# Shaping a nanobody against the RNA polymerase subunit RPABC3

The starting design is a nanobody that sits against RPABC3, a subunit shared by eukaryotic RNA polymerases I, II and III, using all three CDR loops and a little framework. The structures here are models, and every effect on binding is predicted from them rather than measured.

Target sequence: MAGVLFEDIFNVKDMDPEGKKFDRVSRLHCESESFKMDLILDINSWLYPMELGDKFRLVLATTLREDGCPDSGEYNPMEHEGTRADSFEYVMYGKIYRIEGDEAHNEASRLSAYVSFGGLLMRLQGDANNLHGFEVDQHMYLLMKRLAF

Starting nanobody: QVQLVESGGGLVQAGDSLRLACAASGITSSRAAIGWFRQAPGKEREYIARIISSSGRTYYADSVKGRYTISRDNAKNTAYLQMNSLKPEDTANYYCAAVVMNYHAHAVPIKEYWGQGTQVTVSS

Residues are numbered sequentially along each chain, not by an antibody scheme. The binder's Ala33, Phe37, Arg50 and Val99 gather around the target's Trp46, while Ile52 and Tyr59 rest on the target's Pro49. From CDR3, Met101, Tyr103 and Ala105 reach a target strand carrying Tyr90, Val91 and Tyr93.

## Around the target's Trp46 and Pro49

Round 1 tries R57Y/Y59R, where Arg57 sits near the like charge of the target's Arg146 and Tyr59 lies on its Pro49. The pair is predicted to diminish binding sharply. No reliable pose emerges, but losing the ring against proline may outweigh any relief from repulsion.

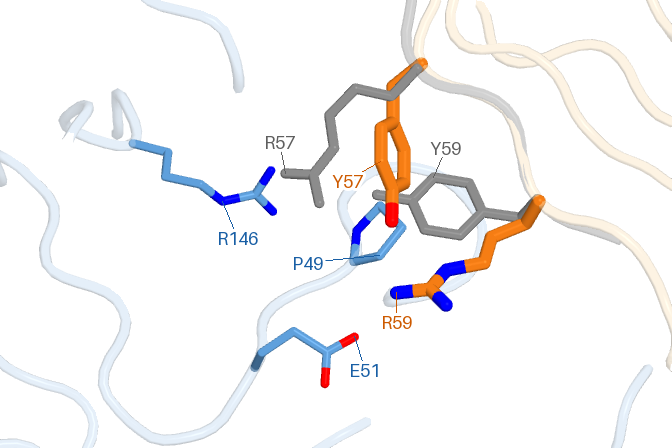
R57Y/Y59R overlaid on the earlier pose, with old side chains gray, new ones orange and the target's Pro49, Glu51 and Arg146 blue. Each close-up shows one of several predicted models, with close polar atoms joined by dashes; the description keeps to bonds found in a majority of the models.

In round 2, A33Y replaces a methyl group that touches the target's Trp46 and Leu47. This variant is predicted to bind far more weakly. Its placement is uncertain, and the likely problem is too little room for a ring.

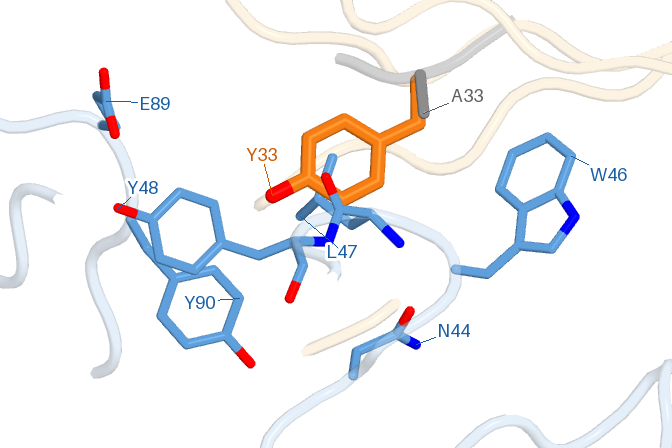
A33Y overlaid on the earlier pose, near the target's Trp46 and Leu47.

Round 3, R31S/R50Y, alters arginines that hydrogen-bond to target backbone: Arg31 at Ala85 and Phe88, Arg50 at Ser45 and Trp46. Predicted binding falls steeply, with no settled pose. Arginine is long and suits backbone carbonyls, so either substitution could remove an anchor.

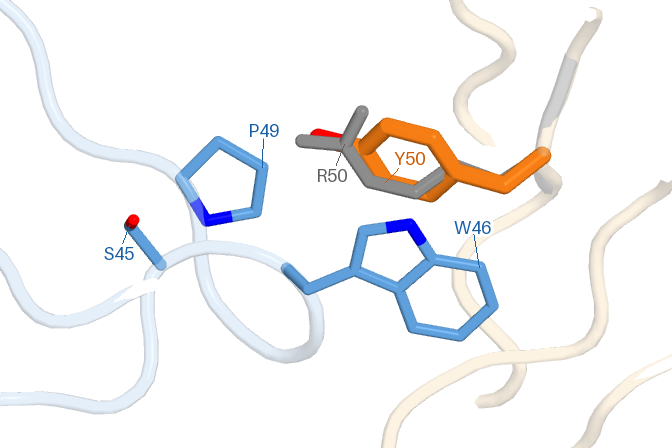
R50Y overlaid on the earlier pose, beside the target's Ser45, Trp46 and Pro49.

Round 4 makes G35Y at a glycine that just grazes the target's Trp46. The change is predicted to diminish binding greatly. The complex cannot be placed reliably, perhaps because tyrosine fills space the tryptophan needs.

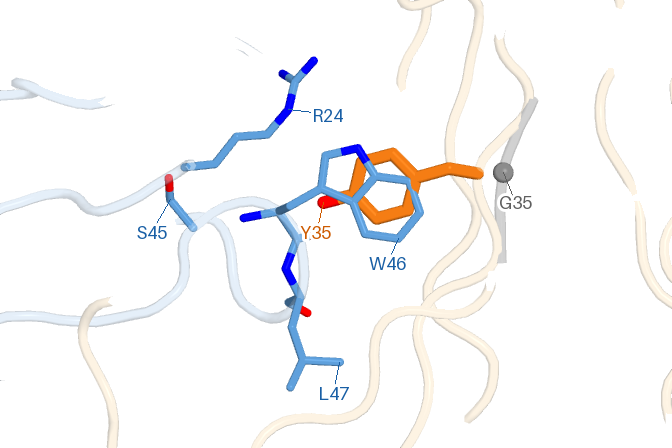
G35Y overlaid on the earlier pose, near the target's Arg24, Trp46 and Leu47.

## Where CDR1 and CDR2 meet CDR3

Round 5 combines A33Y/Y103W/I110T. Ala33 touches the target's Trp46 and Leu47, Tyr103 its Leu64 and Val91, and Ile110 its Asn44. The trio is predicted to bind much more weakly and has no dependable pose. A33Y does that alone, so we learn little about its companions.

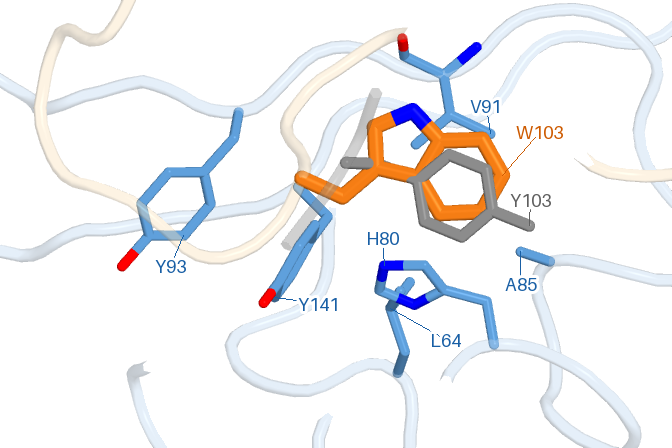
Y103W among the target's Leu64, His80, Val91 and Tyr93.

Round 6 tests Y103D alone, removing the ring from the target's Leu64 and Val91. Predicted binding is about the same, and the change is not kept. Asp103 finds no steady partner, but the binder's His106 now meets the target's Tyr93 and Tyr141, possibly compensating.

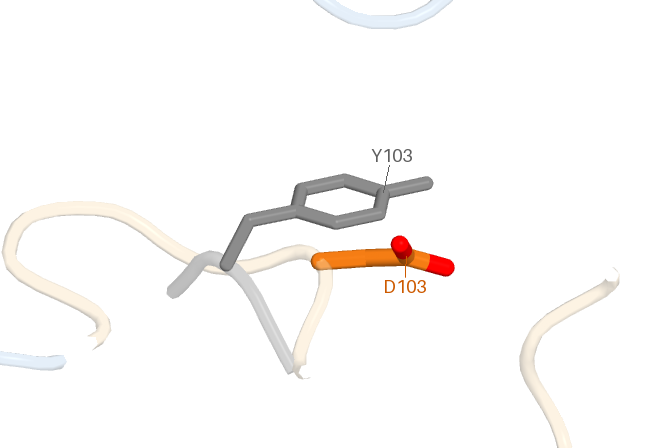
Y103D with the old binder overlaid on the new pose, and no target residue near enough to draw.

In round 7, I34T/R50F changes an isoleucine that brushes the target's Trp46 and the arginine bonded to the backbone there. Much weaker binding is predicted, without a trustworthy pose. Phenylalanine cannot supply those hydrogen bonds, though I34T may contribute too.

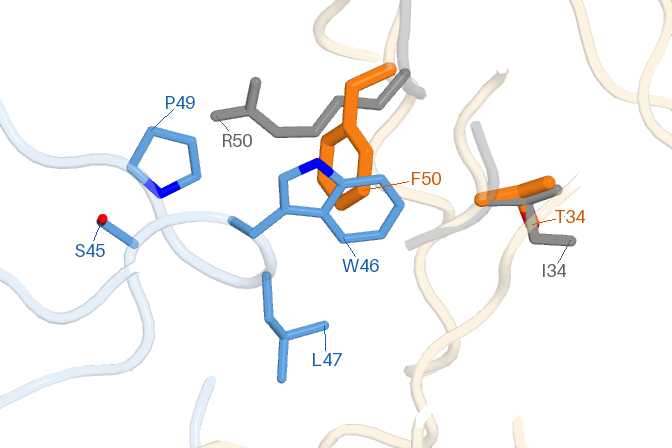
I34T/R50F overlaid on the earlier pose, by the target's Ser45, Trp46 and Pro49.

Round 8 brings A33K/I52T to residues resting on the target's Trp46 and Leu47, and on its Pro49, respectively. This is predicted to diminish binding severely. The pose is unresolved, but a long charged chain and a hydroxyl both seem poor matches for these greasy surfaces.

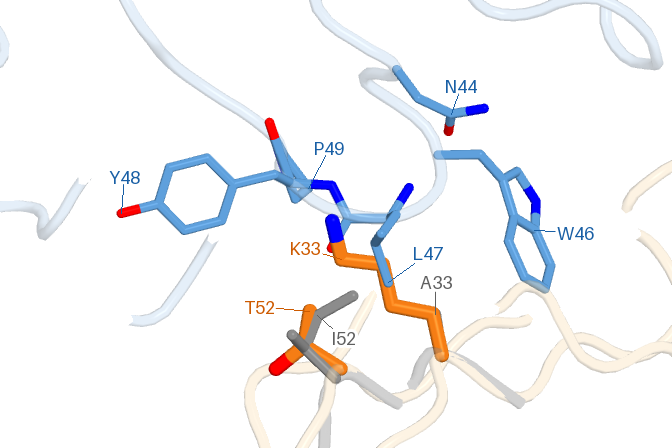
A33K/I52T overlaid on the earlier pose, near the target's Trp46, Leu47 and Pro49.

Round 9 tries A33V/H104G/H106R. Ala33 lies against the target's Trp46 and Leu47, while neither histidine has a steady contact. The combination is predicted to boost binding greatly and becomes the best design so far. Val33 keeps alanine's partners, Gly104 and Arg106 skim the target's Tyr93, and the pose shifts. Valine may fill the gap without crowding it, and glycine may let CDR3 resettle, but the credit cannot be divided.

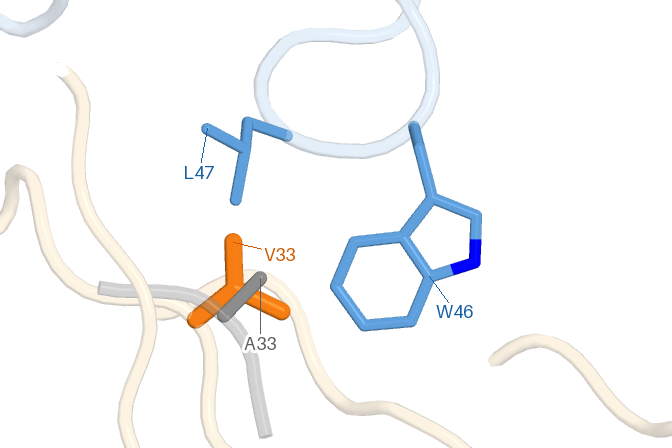
A33V against the target's Trp46 and Leu47.

## CDR3 and the target's Tyr75 and Val91

In the shifted pose, Tyr103 touches the target's Leu64, Tyr75, Pro77, Val91, Met92 and Tyr141 and hydrogen-bonds to its Glu81. Round 10 makes Y103V, which is predicted to bind far more weakly. Valine reaches only the target's Tyr75, Val91 and Tyr93, suggesting that this arrangement relies on the ring's reach.

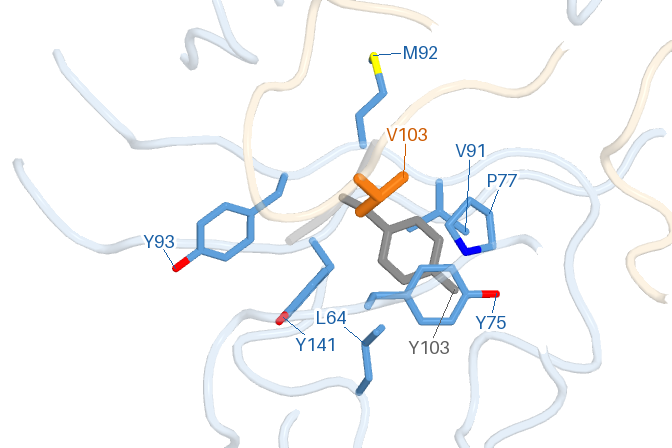
Y103V among the target's Leu64, Tyr75, Val91 and Tyr93.

Round 11 makes A105V, where alanine shares a backbone hydrogen bond with the target's Gly73. Predicted binding holds level, so alanine stays. Valine preserves the bond and adds contact with the target's Gly73 and Tyr93, to no evident benefit.

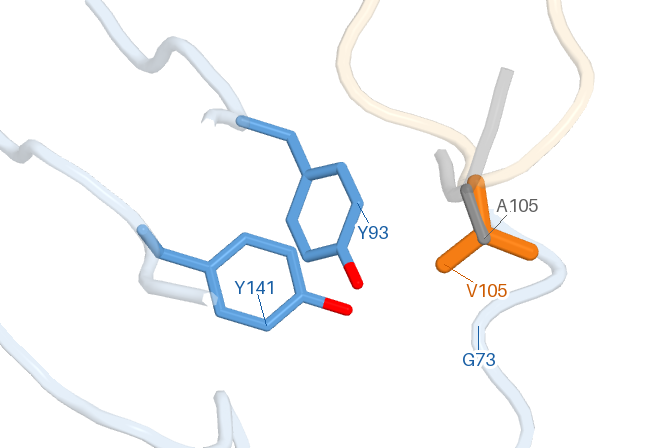
A105V beside the target's Gly73, Tyr93 and Tyr141.

Round 12, Y103E, again replaces the ring lying between the target's Leu64, Tyr75 and Val91. It is predicted to diminish binding heavily, and no firm pose forms. A negative charge near the target's Glu81 may be unwelcome in this arrangement, although aspartate was tolerated in the starting design.

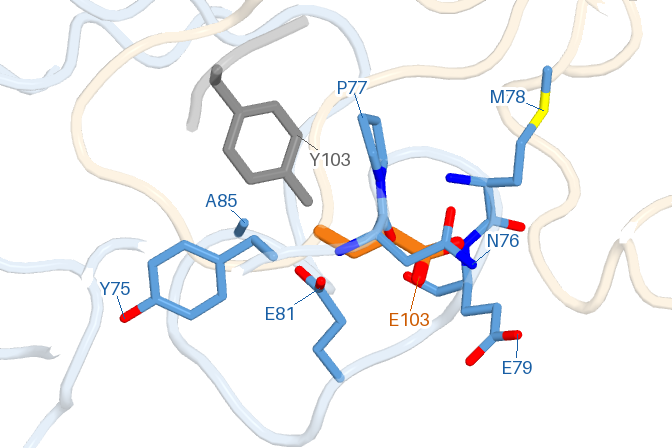
Y103E overlaid on the earlier pose, near the target's Tyr75, Glu79 and Glu81.

## CDR1 and the CDR2 rim

Round 13 applies S29M/R31G/V33A. Ser29 hydrogen-bonds to the target's backbone at Pro77 and Met78, Arg31 does so at Pro77, Glu79, Ala85 and Phe88, and Val33 touches its Trp46 and Leu47. The variant is predicted to bind much more weakly and has no credible pose. Losing those side-chain hydrogen bonds is a plausible cause, though nothing isolates it.

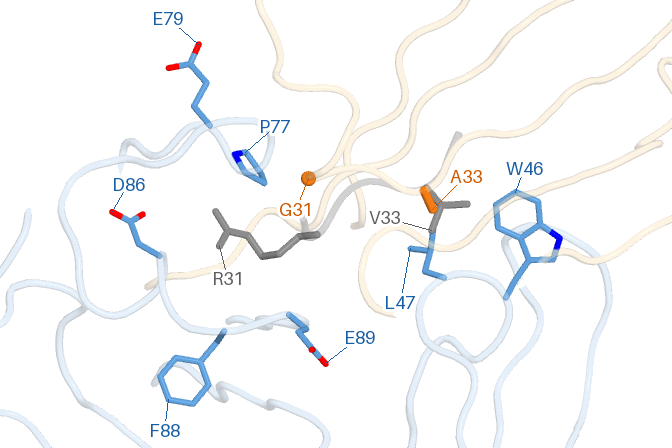
R31G/V33A overlaid on the earlier pose, near the target's Trp46, Leu47, Phe88 and Glu89.

Round 14 pairs A32Y/S55D, where Ala32 touches the target's Met78 and Ser55 lies at the fringe of its Arg146. The pair is predicted to boost binding, making it the best design so far. Asp55 forms a salt bridge with Arg146, while Tyr32 has no lasting contact. The binder's Arg57 also gains a hydrogen bond to the target's Pro49 backbone, and Val33 slips off Trp46. Charge pairing is the natural explanation, but neither change is tested alone.

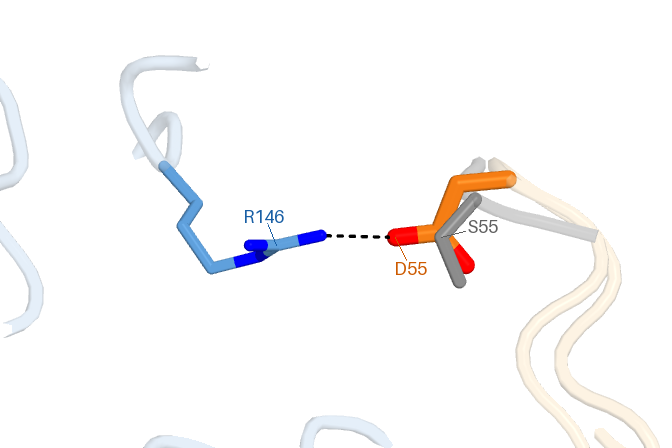
S55D next to the target's Arg146.

## Along CDR3 and the target's strand

Round 15 tries Y103F/R106I. Tyr103 now touches the target's Leu64, His80, Ala85 and Val91 and hydrogen-bonds to its Asp86. Arg106 lies on the target's Tyr93, with a backbone bond to its Tyr141. A large drop in binding is predicted. Phe103 moves to the target's Glu79 and Ile106 to its Tyr75, while the binder's residues 107 to 109 lose contacts, so the loop appears to be dislodged.

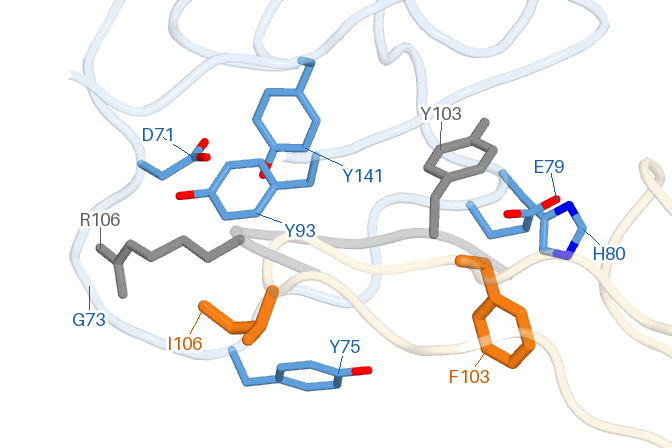
Y103F/R106I near the target's Tyr75, Glu79, Tyr93 and Tyr141.

In round 16, M101W replaces a methionine nestled among the target's Leu47, Tyr90 and Val91. The result is predicted to bind far more weakly. Tryptophan loses Val91, and the binder's Arg50 loses its bond to the target's Ser45. The rigid ring probably pushes the binder out of register.

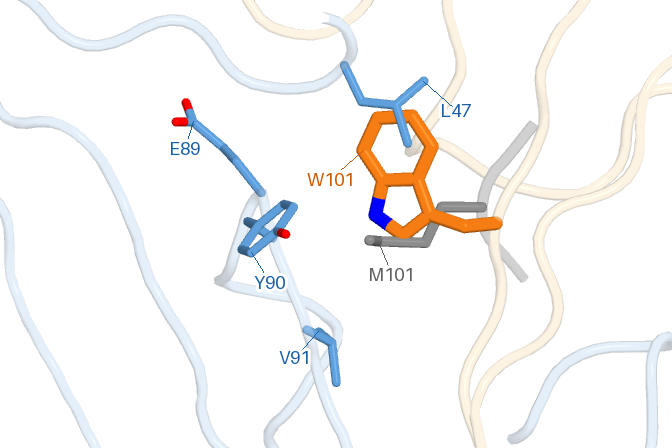
M101W among the target's Leu47, Tyr90 and Val91.

Round 17 combines R57S/V108T/E112I. Arg57 contacts the target's Pro49 and Arg146, Val108 lies along its Val91, Met92 and Tyr93, and Glu112 forms a salt bridge with its Arg24. Together they are predicted to diminish binding drastically, leaving the pose undetermined. Each alters an existing contact, so any could be responsible.

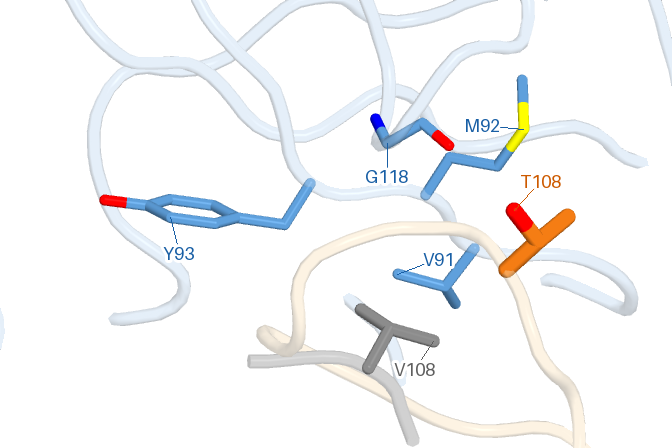
V108T overlaid on the earlier pose, beside the target's Val91, Met92 and Tyr93.

Round 18 makes Y103V, now with Tyr32 and Asp55 present, removing tyrosine's contacts with the target's Leu64, His80, Ala85 and Asp86. This design is predicted to bind more tightly and is kept. Valine touches only the target's Val91, and the binder's Val108 leaves Tyr93, so the contacts do not explain the gain. The contrast with round 10 suggests that this position depends on how the rest of the binder sits.

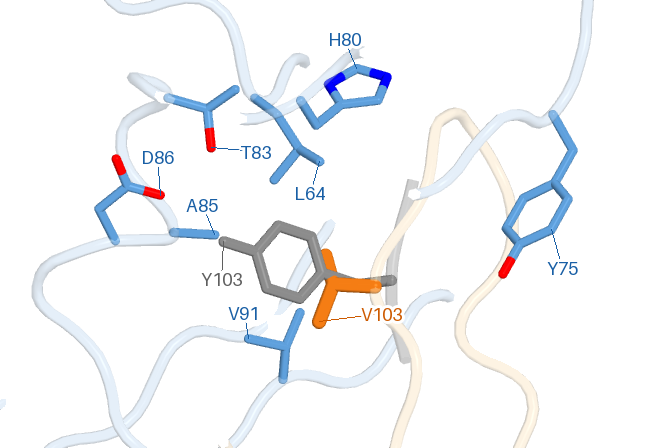
Y103V with the target's Leu64, His80, Asp86 and Val91.

## The assembled interface

The best design overall carries A32Y/A33V/S55D/Y103V/H104G/H106R. It has a confidently modelled interface and is predicted to bind far more tightly than the start.

Final nanobody: QVQLVESGGGLVQAGDSLRLACAASGITSSRYVIGWFRQAPGKEREYIARIISSDGRTYYADSVKGRYTISRDNAKNTAYLQMNSLKPEDTANYYCAAVVMNVGARAVPIKEYWGQGTQVTVSS

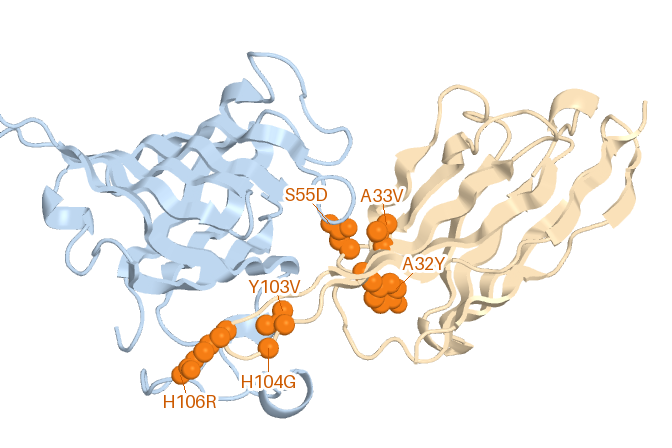
The whole final complex, with the target pale blue, the binder pale orange and side chains that differ from the start as orange spheres.

## What this target wants

The predictions favor a close, uncrowded fit around the target's Trp46 and Leu47: a small nonpolar residue at binder position 33, glycine at 35 and flexible methionine at 101. Aromatic replacements at these positions are the clearest thing to avoid.

They also favor keeping the binder's Arg31 and Arg50 for backbone hydrogen bonds, and Ile52, Arg57 and Tyr59 around the target's Pro49, although these were only changed in combinations. At the edges, the preferred design sets acidic residues at 55 and 112 against the target's Arg146 and Arg24.

In CDR3, the favored arrangement has glycine at 104, arginine at 106 against the target's Tyr93, and valine at 108 on its Val91 and Met92. Position 103 has no fixed preference: valine is predicted to help only after A32Y/S55D, so it needs rechecking whenever the pose moves.